# Side-chain changes at a nanobody interface with a Roadblock/LAMTOR2 protein

The target is a Roadblock/LAMTOR2 domain-containing protein from Nevskiaceae: MSNPTDHLRQAALQRLLTQLPTLRGAVLARTDGFAVASASQHDFSASRLSAMASSMLALGQATLGELALGDCGSVLVEGRQGKVLLIEVPHPDQPLVLALVGSDDTVTGALLWAARQCVQQLTL

The starting binder is a 116-residue nanobody (VHH): QLQLVESGGGLVQAGGSLRLSCTASGSFVYGGWFRQGPGKEREFVAVIRADTGRTYYVDSVKGRFTISRDNAKNTLYLQMNSLKSEDTAVYYCAASADLSTDDWYWGKGTRVTVSS

Co-folded model of the target and the binder:
Amino acid sequence: MSNPTDHLRQAALQRLLTQLPTLRGAVLARTDGFAVASASQHDFSASRLSAMASSMLALGQATLGELALGDCGSVLVEGRQGKVLLIEVPHPDQPLVLALVGSDDTVTGALLWAARQCVQQLTL
Amino acid sequence: QLQLVESGGGLVQAGGSLRLSCTASGSFVYGGWFRQGPGKEREFVAVIRADTGRTYYVDSVKGRFTISRDNAKNTLYLQMNSLKSEDTAVYYCAASADLSTDDWYWGKGTRVTVSS
Repeated sequence: MSNPTDHLRQAALQRLLTQLPTLRGAVLARTDGFAVASASQHDFSASRLSAMASSMLALGQATLGELALGDCGSVLVEGRQGKVLLIEVPHPDQPLVLALVGSDDTVTGALLWAARQCVQQLTL
Repeated sequence: QLQLVESGGGLVQAGGSLRLSCTASGSFVYGGWFRQGPGKEREFVAVIRADTGRTYYVDSVKGRFTISRDNAKNTLYLQMNSLKSEDTAVYYCAASADLSTDDWYWGKGTRVTVSS
């Protein structure tokens, strides 16, 4: 039986799919790569994305640290057929990573705005 | 360990209003309302952070339901207006005492029936 936090997290991810119809999916993951929630329009590998997400965000943080450009808030990876946005979700004991997979039709500004609103909802 | 007791459920006509209450045995950091309709999974309705008053609602109730709390009484409320037949469910109070944990405690539920 799902606990209340699972329901809250799932509702937040479902809202993203409603706000961004071109979104393929979203994953909320621990930094060790374990997916704690996901939502998608189509099947996609939540577990594989979760495993990669924390490493990519950590590399972004290390890159910004090396260049003295402050803390990393997000990482955007753009491909020819879509994009992936990774963003940290603060948590008192164990921060999470929110990963959004958009198509080439997903507007980057809308993606970032929706992700930041989702993070606020997840960190109430 | 928090203990939660709901009250205020009952039978109400469509378009009517009902106010649910939930008294906790101690203070809480998050309070929430969830519901389970016949043959359905338990679904999120609303959540409030007790110290800031920040709220979040499922879209189907936004504008009709209002979650609130009274920290001095360790009590959580759900004001339900413009009720529809699809709001018929057992409503559960839930609360968490800690920001750092996924530990939530559940009430036993209170039944709301919306008749046409």

The site joins the two ends of the target sequence: an N-terminal helix carrying Pro4, Thr5, His7, Leu8, Ala11 and Arg15, and a C-terminal stretch carrying Gln121 and the last residue, Leu124. Binder Phe34, Phe44, Trp104 and Trp106 cover the helix, while Tyr30, Val47, Arg49 and Arg54 surround target Leu124.

All structures and binding effects are computed, not measured. Numbering is sequential along each chain and follows no antibody scheme. Each candidate adds mutations to the parent sequence, the best binder so far.

## The helix face and the target's C-terminus

When Tyr56→Phe and Thr101→Asn are modeled, the complex is stabilized, and both are carried forward. Tyr56, at the edge of the CDR2 loop, touches and hydrogen-bonds to target Gln121. Phe56 gives up that bond but lies against target Leu8, Ala11, Ala12, Arg15 and Gln121, suggesting that the ring settles onto this largely nonpolar face once its hydroxyl is gone. Asn101, in CDR3, gains a backbone hydrogen bond to target Thr5, so either mutation may contribute.

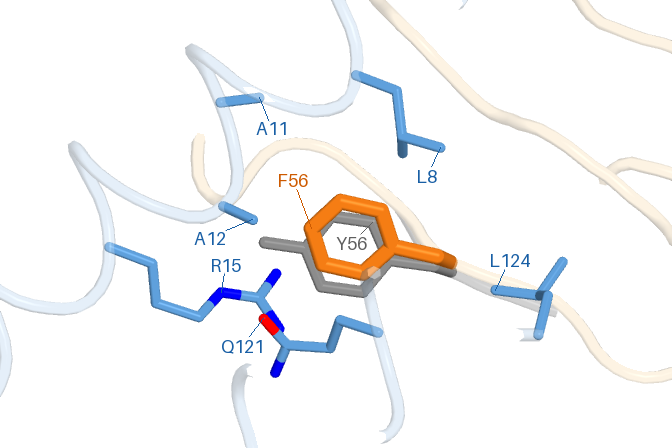
Tyr56→Phe, with the old side chain in gray, the new one in orange, and target Leu8, Ala11, Ala12, Arg15, Gln121 and Leu124 in blue. Only one of the repeated predictions is pictured each time, with dashes for its possible hydrogen bonds; some don't hold up in repeat predictions, and the text doesn't count them.

Together, Phe56→Asn, Leu99→Ile and Asp102→Trp push predicted binding sharply downward. No reliable complex emerges, so the new contacts are unknown. A small polar amide is probably a poor substitute for the ring at 56, although the two CDR3 changes, near target Pro92 and Asp93, could also be responsible.

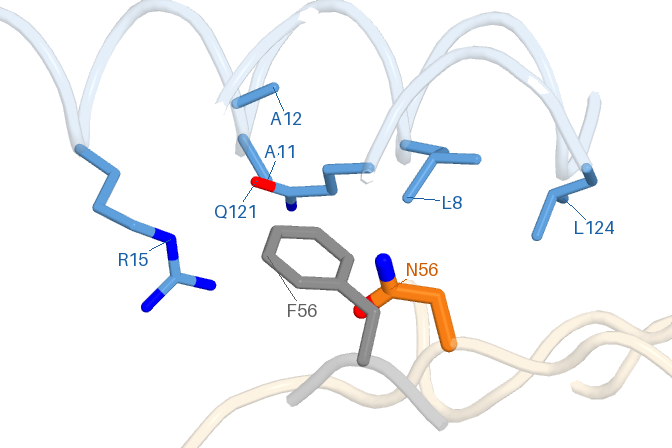
Phe56→Asn beside target Leu8, Ala11, Ala12, Arg15 and Gln121.

Introducing Tyr30→Lys and Arg49→Asn raises the binder's predicted affinity, and the pair joins the parent sequence. Beforehand, Arg49 hydrogen-bonds to the backbone of target Leu124, which Tyr30 in CDR1 only grazes. Afterward the roles are exchanged: Lys30 makes the bond and rests against the leucine, while the shorter Asn49 hardly reaches it. Position 30 may be the better place from which to offer the chain end a positively charged donor.

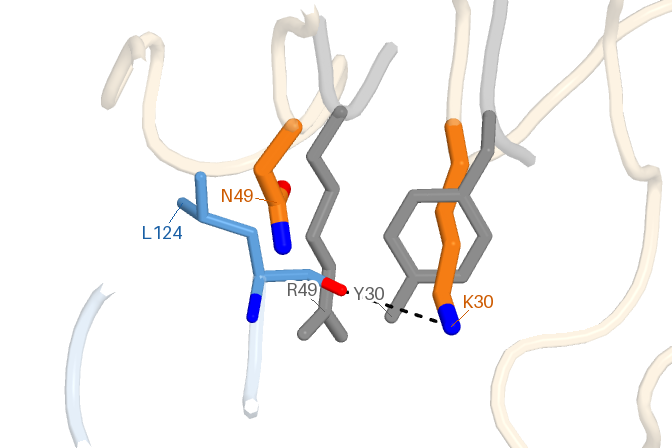
Tyr30→Lys and Arg49→Asn around target Leu124.

## CDR3 and the N-terminal helix

The variant with Asn101→Ser and Trp104→Tyr is expected to bind more weakly than the parent sequence. Trp104 both covers target Pro4 and hydrogen-bonds to Thr5, whereas Tyr104 keeps only the proline contact. By now position 101 has no lasting contact with either side chain, making the lost bond the likelier explanation.

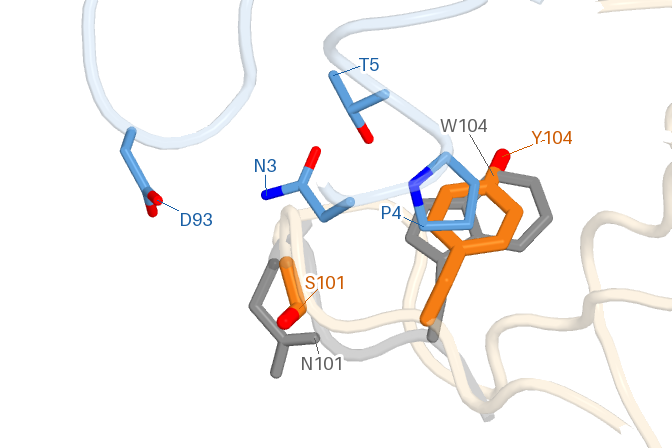
Trp104→Tyr and Asn101→Ser with target Asn3, Pro4, Thr5 and Asp93.

With Phe56→Tyr and Asp103→Glu in place, the binder is predicted to underperform the parent sequence. Tyr56 leaves target Leu8, Ala11 and Ala12 and lies against Arg15, Gln121 and Leu124. Position 103 has no consistent contact before or after, so the result points toward a hydroxyl that the nonpolar patch accommodates poorly.

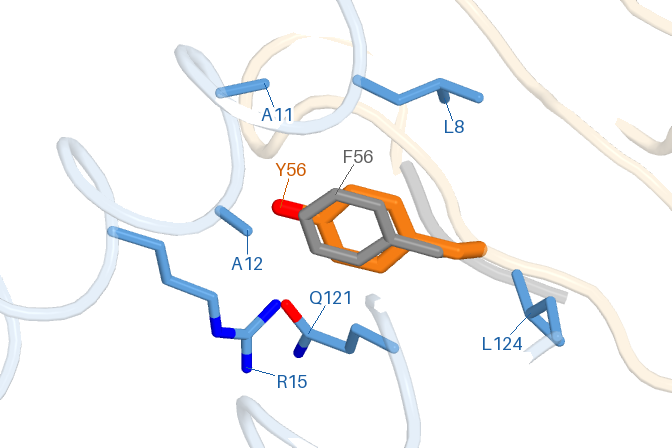
Phe56→Tyr among target Leu8, Ala11, Ala12, Arg15, Gln121 and Leu124.

With Ser96→Leu and Ala97→Pro, the binder ranks above the parent sequence in predicted binding, and both mutations are kept. Neither CDR3 position engages the target steadily, before or after. Elsewhere, binder Val47 gains contact with target Leu8 and Leu124, and binder Asn49 closes on Leu124. Proline may stiffen the loop in a useful shape, but direct contacts do not explain the gain.

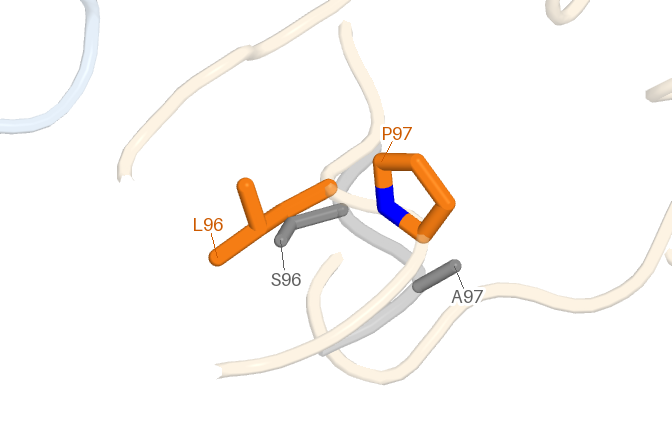
Ser96→Leu and Ala97→Pro, with no target residue near enough to be drawn.

## Around target Pro4, Leu8 and Leu124

When Val47→Leu and Ala94→Leu are modeled, the stability of the complex is essentially unaffected, and the parent sequence stays. Leu47 touches the same target residues as valine, Leu8 and Leu124, while Leu94 at the base of CDR3 reaches target Pro4 more fully. That added packing may be offset by losses elsewhere, including the hydrogen bond from binder Trp104 to target Thr5.

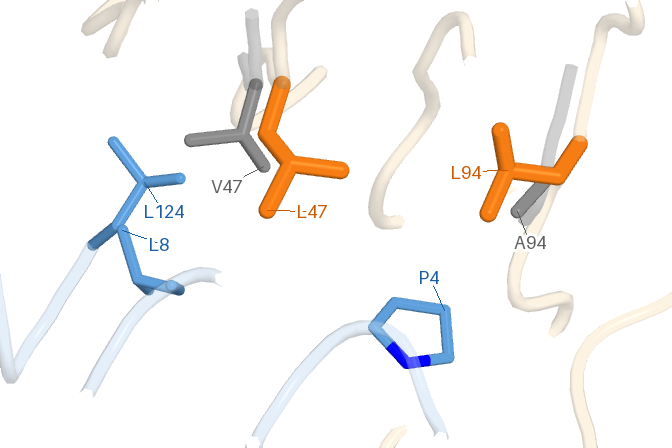
Val47→Leu and Ala94→Leu with target Pro4, Leu8 and Leu124.

The pair Asn49→Leu and Thr55→Lys drives computed binding far downward. Leu49 still touches target Leu124, and Lys55 loses only a marginal contact with it. The larger changes involve their neighbors: binder Val47 releases target Leu124, Phe56 leaves target Leu8, and Arg54 loses its hydrogen bond to the backbone of target Gln120. The cost therefore seems indirect, perhaps through a rearranged CDR2.

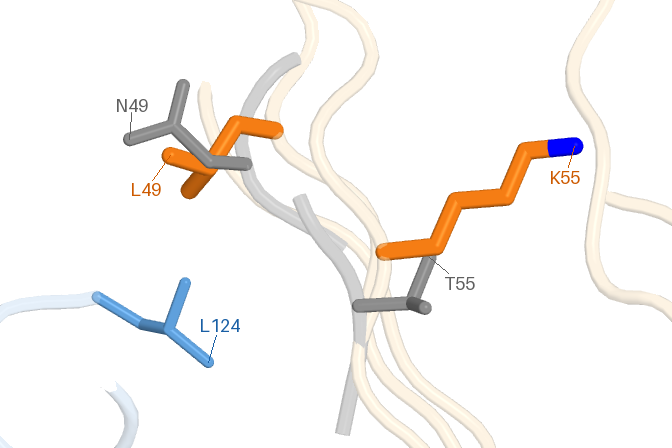
Asn49→Leu and Thr55→Lys near target Leu124.

Introducing Phe56→Leu and Trp104→Val greatly lowers predicted affinity, and the binder cannot be placed on the target with confidence. Both replacements are hydrophobic, but they lack the broad rings that cover the target's helix face and Pro4, and valine cannot replace the side-chain bond to target Thr5. Hydrophobicity alone appears insufficient at one or both positions.

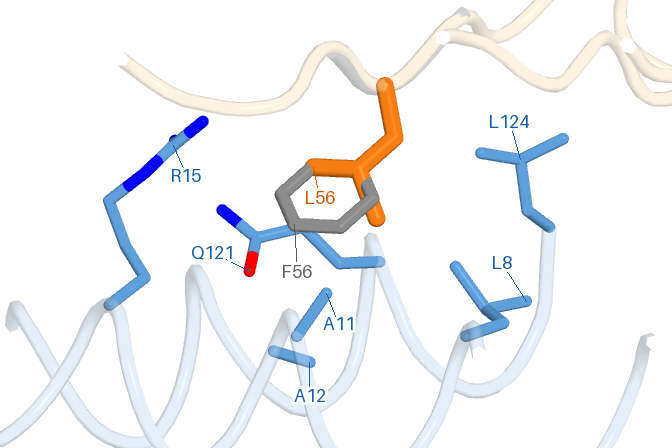
Phe56→Leu overlaid on the parent sequence's pose, with target Leu8, Ala11, Ala12, Arg15 and Gln121.

The candidate carrying Val47→Asp and Ala94→Phe is expected to bind far more weakly than the parent sequence. It too yields no dependable structure. Aspartate would put a charge against target Leu8 and Leu124, and phenylalanine may be too bulky for the space beside target Pro4.

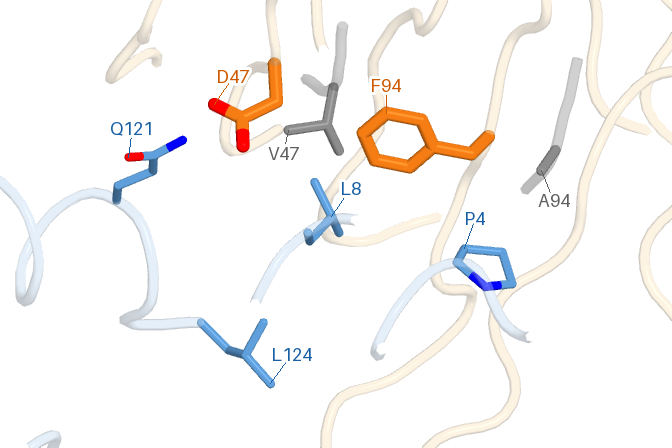
Val47→Asp and Ala94→Phe with target Pro4, Leu8, Gln121 and Leu124.

## The polar tip and the face of the helix

With Ile48→Val and Asp102→Asn in place, the modeled binder falls short of the parent sequence. Asp102 hydrogen-bonds to target Asn3 and Thr5 at the start of the helix, where negative charge is generally favorable. Neutral Asn102 keeps the Thr5 bond and a backbone bond to Asn3, but loses the side-chain bond to Asn3. Val48 loses a faint contact with target Leu124, which binder Val47 also releases, so both mutations may carry a cost.

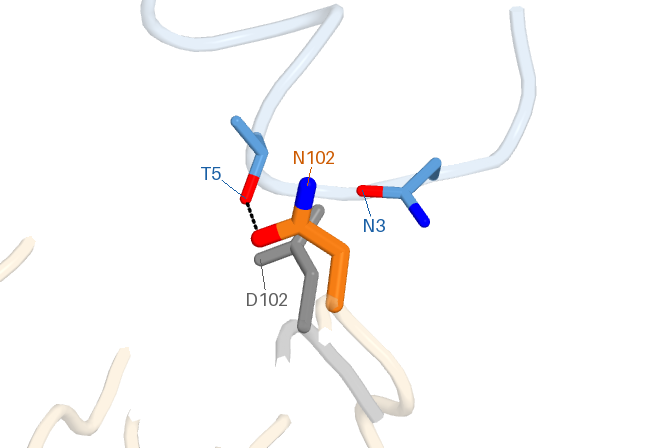
Asp102→Asn beside target Asn3 and Thr5.

With Asn49→Arg, Ala50→Pro and Phe56→Tyr, the binder ranks far below the parent sequence in predicted binding. Arg49 still touches target Leu124, and position 50 remains out of steady contact. Tyr56 hydrogen-bonds to target Arg15 and Gln121 but again abandons Leu8, Ala11 and Ala12. The new bonds apparently fail to repay the lost packing, though the other mutations may also disturb CDR2.

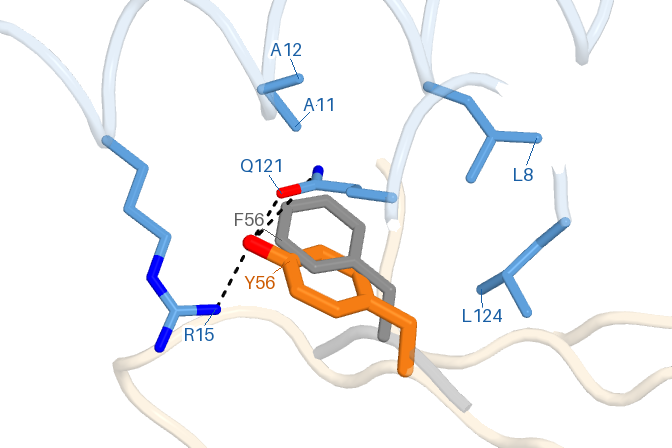
Phe56→Tyr with target Leu8, Ala11, Ala12, Arg15, Gln121 and Leu124.

When Phe56→Tyr is modeled with Asp102→Glu, the complex is strongly destabilized. Tyrosine leaves the nonpolar patch as before, and binder Tyr57 loses its backbone hydrogen bond to target Arg15. The longer Glu102 forms a salt bridge with target Arg9 but gives up the bonds to Asn3 and Thr5, suggesting that these depend on side-chain length.

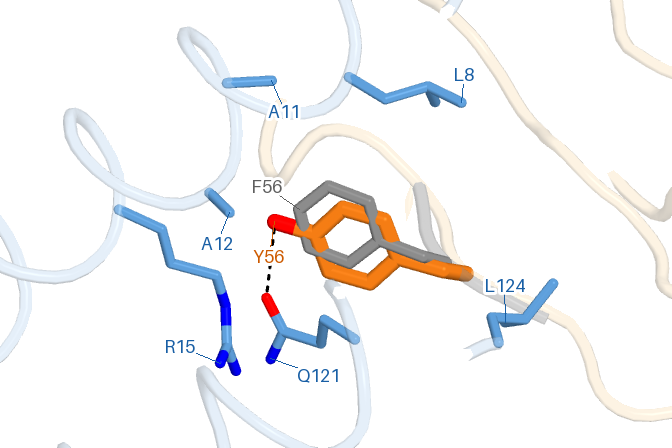
Phe56→Tyr shown against target Leu8, Ala11, Ala12, Arg15 and Gln121.

In combination, Thr55→Ile, Phe56→Trp and Asp102→Lys leave predicted binding about where it is, and none is adopted. Unlike tyrosine, Trp56 keeps hold of target Leu8, Ala11 and Ala12, while Ile55, like threonine, only brushes target Leu124. Lys102 trades the bonds at the helix tip for a salt bridge with target Asp93. Polar contacts may thus be exchangeable while the nonpolar patch stays covered.

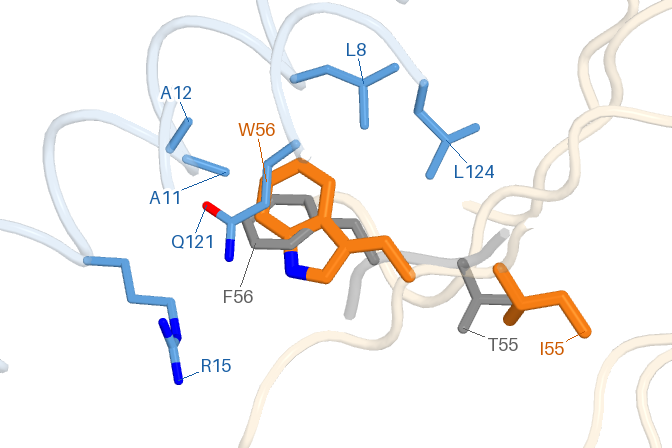
Phe56→Trp and Thr55→Ile with target Leu8, Ala11, Ala12, Arg15, Gln121 and Leu124.

## Where the target's two ends meet

Introducing Val47→Thr and Ser100→Asp markedly lowers computed affinity. Threonine is close to valine in size but carries a hydroxyl, and it makes only glancing contact with target Leu8 and Leu124. Asp100 sits at the fringe of target Asp93, as serine does, but brings a like charge. Weaker packing and repulsion are both plausible causes.

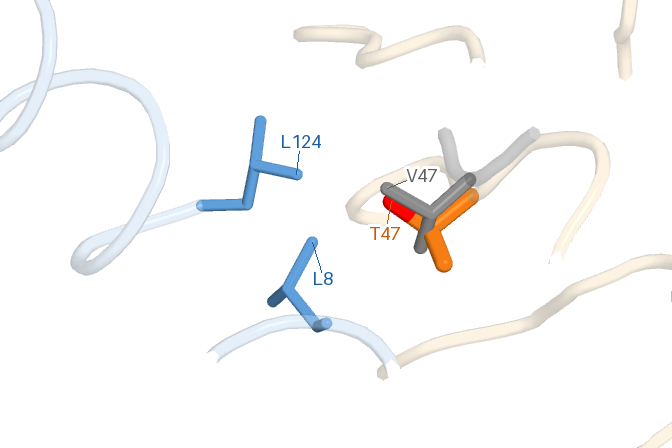
Val47→Thr near target Leu8 and Leu124.

The variant with Val47→Met, Ala94→Val and Asn101→Thr is expected to bind more strongly than the parent sequence, which it replaces. The long, flexible Met47 retains target Leu8 and Leu124 and also reaches Pro4, against which Val94 now rests too. Unlike the earlier pair of leucines, these side chains preserve the bond from binder Trp104 to target Thr5. Position 101 returns to its starting residue without a stable contact, so fuller nonpolar packing is the likelier source of the gain.

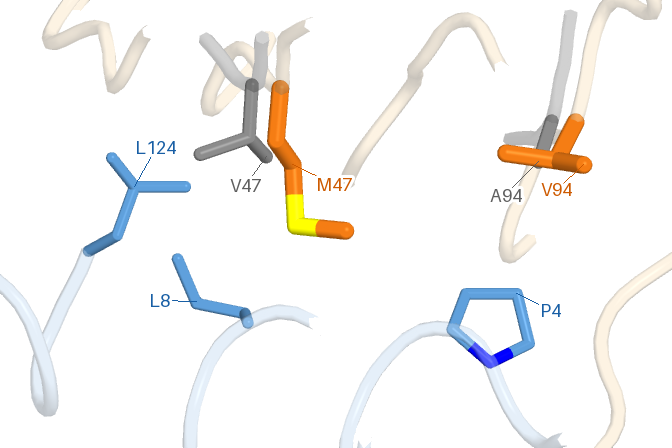
Val47→Met and Ala94→Val with target Pro4, Leu8 and Leu124.

With Phe56→Ile and Trp104→Asn in place, the binder is predicted to trail the parent sequence by a wide margin. Ile56 touches only target Gln121 and Leu124, leaving the N-terminal helix, and Asn104 keeps target Pro4 but loses the Thr5 bond. This echoes the earlier removal of both rings, again without separating their contributions.

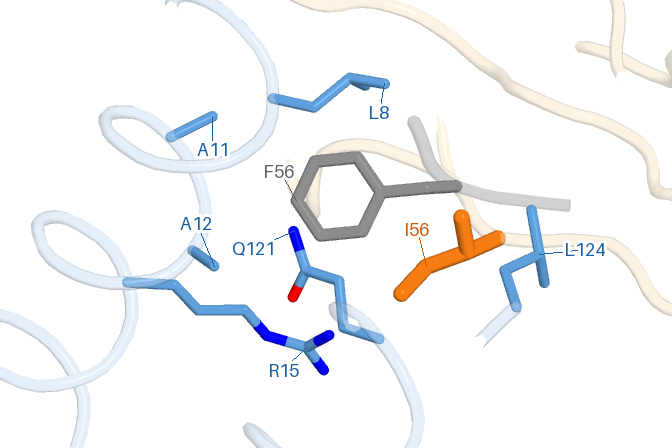
Phe56→Ile among target Leu8, Ala11, Ala12, Arg15, Gln121 and Leu124.

With Ile48→Trp and Arg54→Ile, computed binding ranks far below that of the parent sequence. Arg54 hydrogen-bonds to the backbone of target Gln120 and Thr123, which the isoleucine side chain cannot do, although it still touches Leu124. Trp48 scarcely meets the target, but its bulk may displace binder Met47, which loses target Pro4 and Leu8.

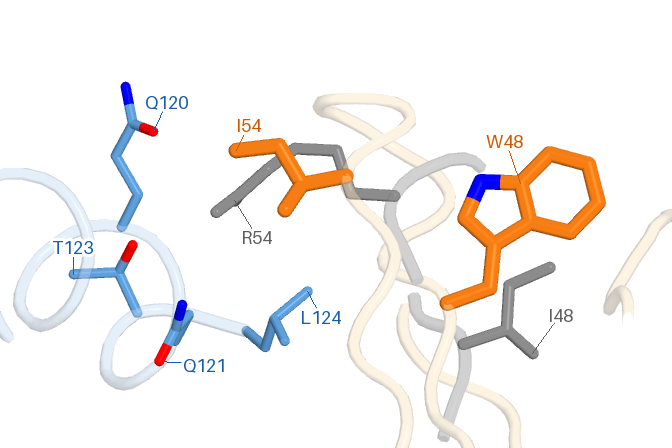
Arg54→Ile and Ile48→Trp with target Gln120, Gln121, Thr123 and Leu124.

When Lys30→Tyr and Asn49→Arg are modeled, the complex is greatly destabilized and the binder shifts position. The Lys30 bond to the backbone of target Leu124 disappears. Tyr30 instead engages target Leu8 and Gln121, and Arg49 bonds to the target backbone at Gln120, Gln121 and Thr123. These additions seem outweighed by the shift, which separates binder Phe44 from target Leu8 and binder Met47 from target Leu124, and brings binder Arg54 near the like charge of target Arg15. The result agrees with the earlier gain from the opposite exchange.

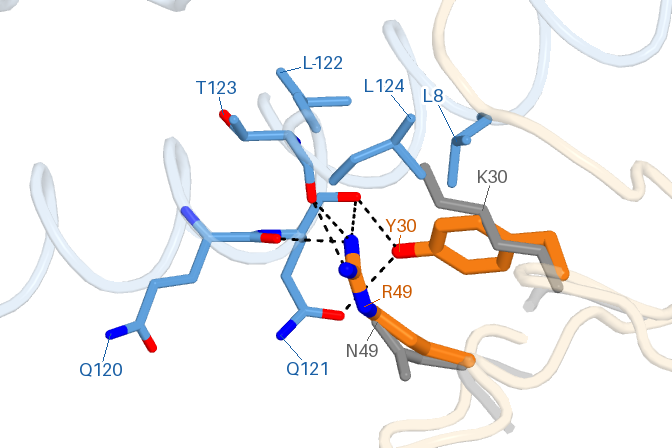
Lys30→Tyr and Asn49→Arg, with the earlier binder overlaid on the candidate's pose, near target Leu8 and Gln120 through Leu124.

## The whole interface

The best design is the candidate that introduces Val47→Met, Ala94→Val and Asn101→Thr: QLQLVESGGGLVQAGGSLRLSCTASGSFVKGGWFRQGPGKEREFVAMINADTGRTFYVDSVKGRFTISRDNAKNTLYLQMNSLKSEDTAVYYCVALPDLSTDDWYWGKGTRVTVSS

Its predicted binding is far better than that of the starting binder, and its interface is modeled with confidence. The net changes are Tyr30→Lys, Val47→Met, Arg49→Asn, Tyr56→Phe, Ala94→Val, Ser96→Leu and Ala97→Pro.

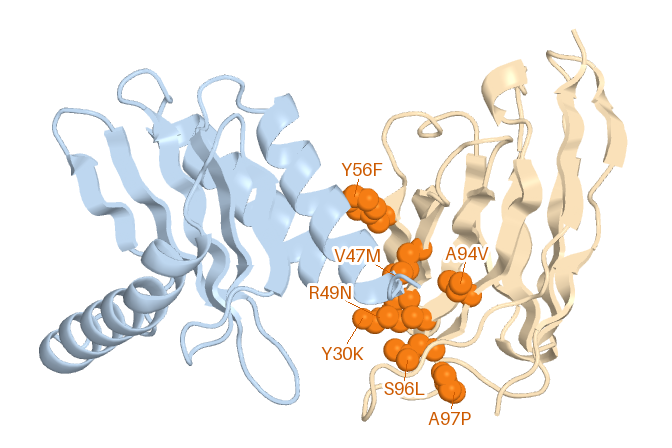
The final complex, with the target in pale blue, the binder in pale orange, and side chains that differ from the start as orange spheres.

The predictions favor a binder that covers the target's N-terminal helix with nonpolar side chains. Binder position 56 suits an aromatic ring without a hydroxyl over target Leu8, Ala11 and Ala12: phenylalanine, with tryptophan tolerated in one combination. Binder Met47 and Val94 together fill the space around target Pro4, alongside Phe34, Trp104 and Trp106, while binder Phe44 covers target His7, Leu8 and Ala11.

Around this core, the predictions favor well-placed polar groups. Binder Lys30, paired with Asn49, and Arg54 hold the target's C-terminal backbone. Binder Asp102 and Trp104 bond to the helix tip, and Tyr57 and Asp59 engage target Arg15. The binder's Leu96 and Pro97 help as a pair, apparently indirectly.

The changes to avoid, judging from combined mutations, are polar residues at 47, tyrosine or nonaromatic residues at 56, smaller residues at 104, loss of Arg54, and the pairing of Tyr30 with Arg49. In these models, extra hydrogen bonds do not rescue a candidate that pulls away from the nonpolar face of the helix.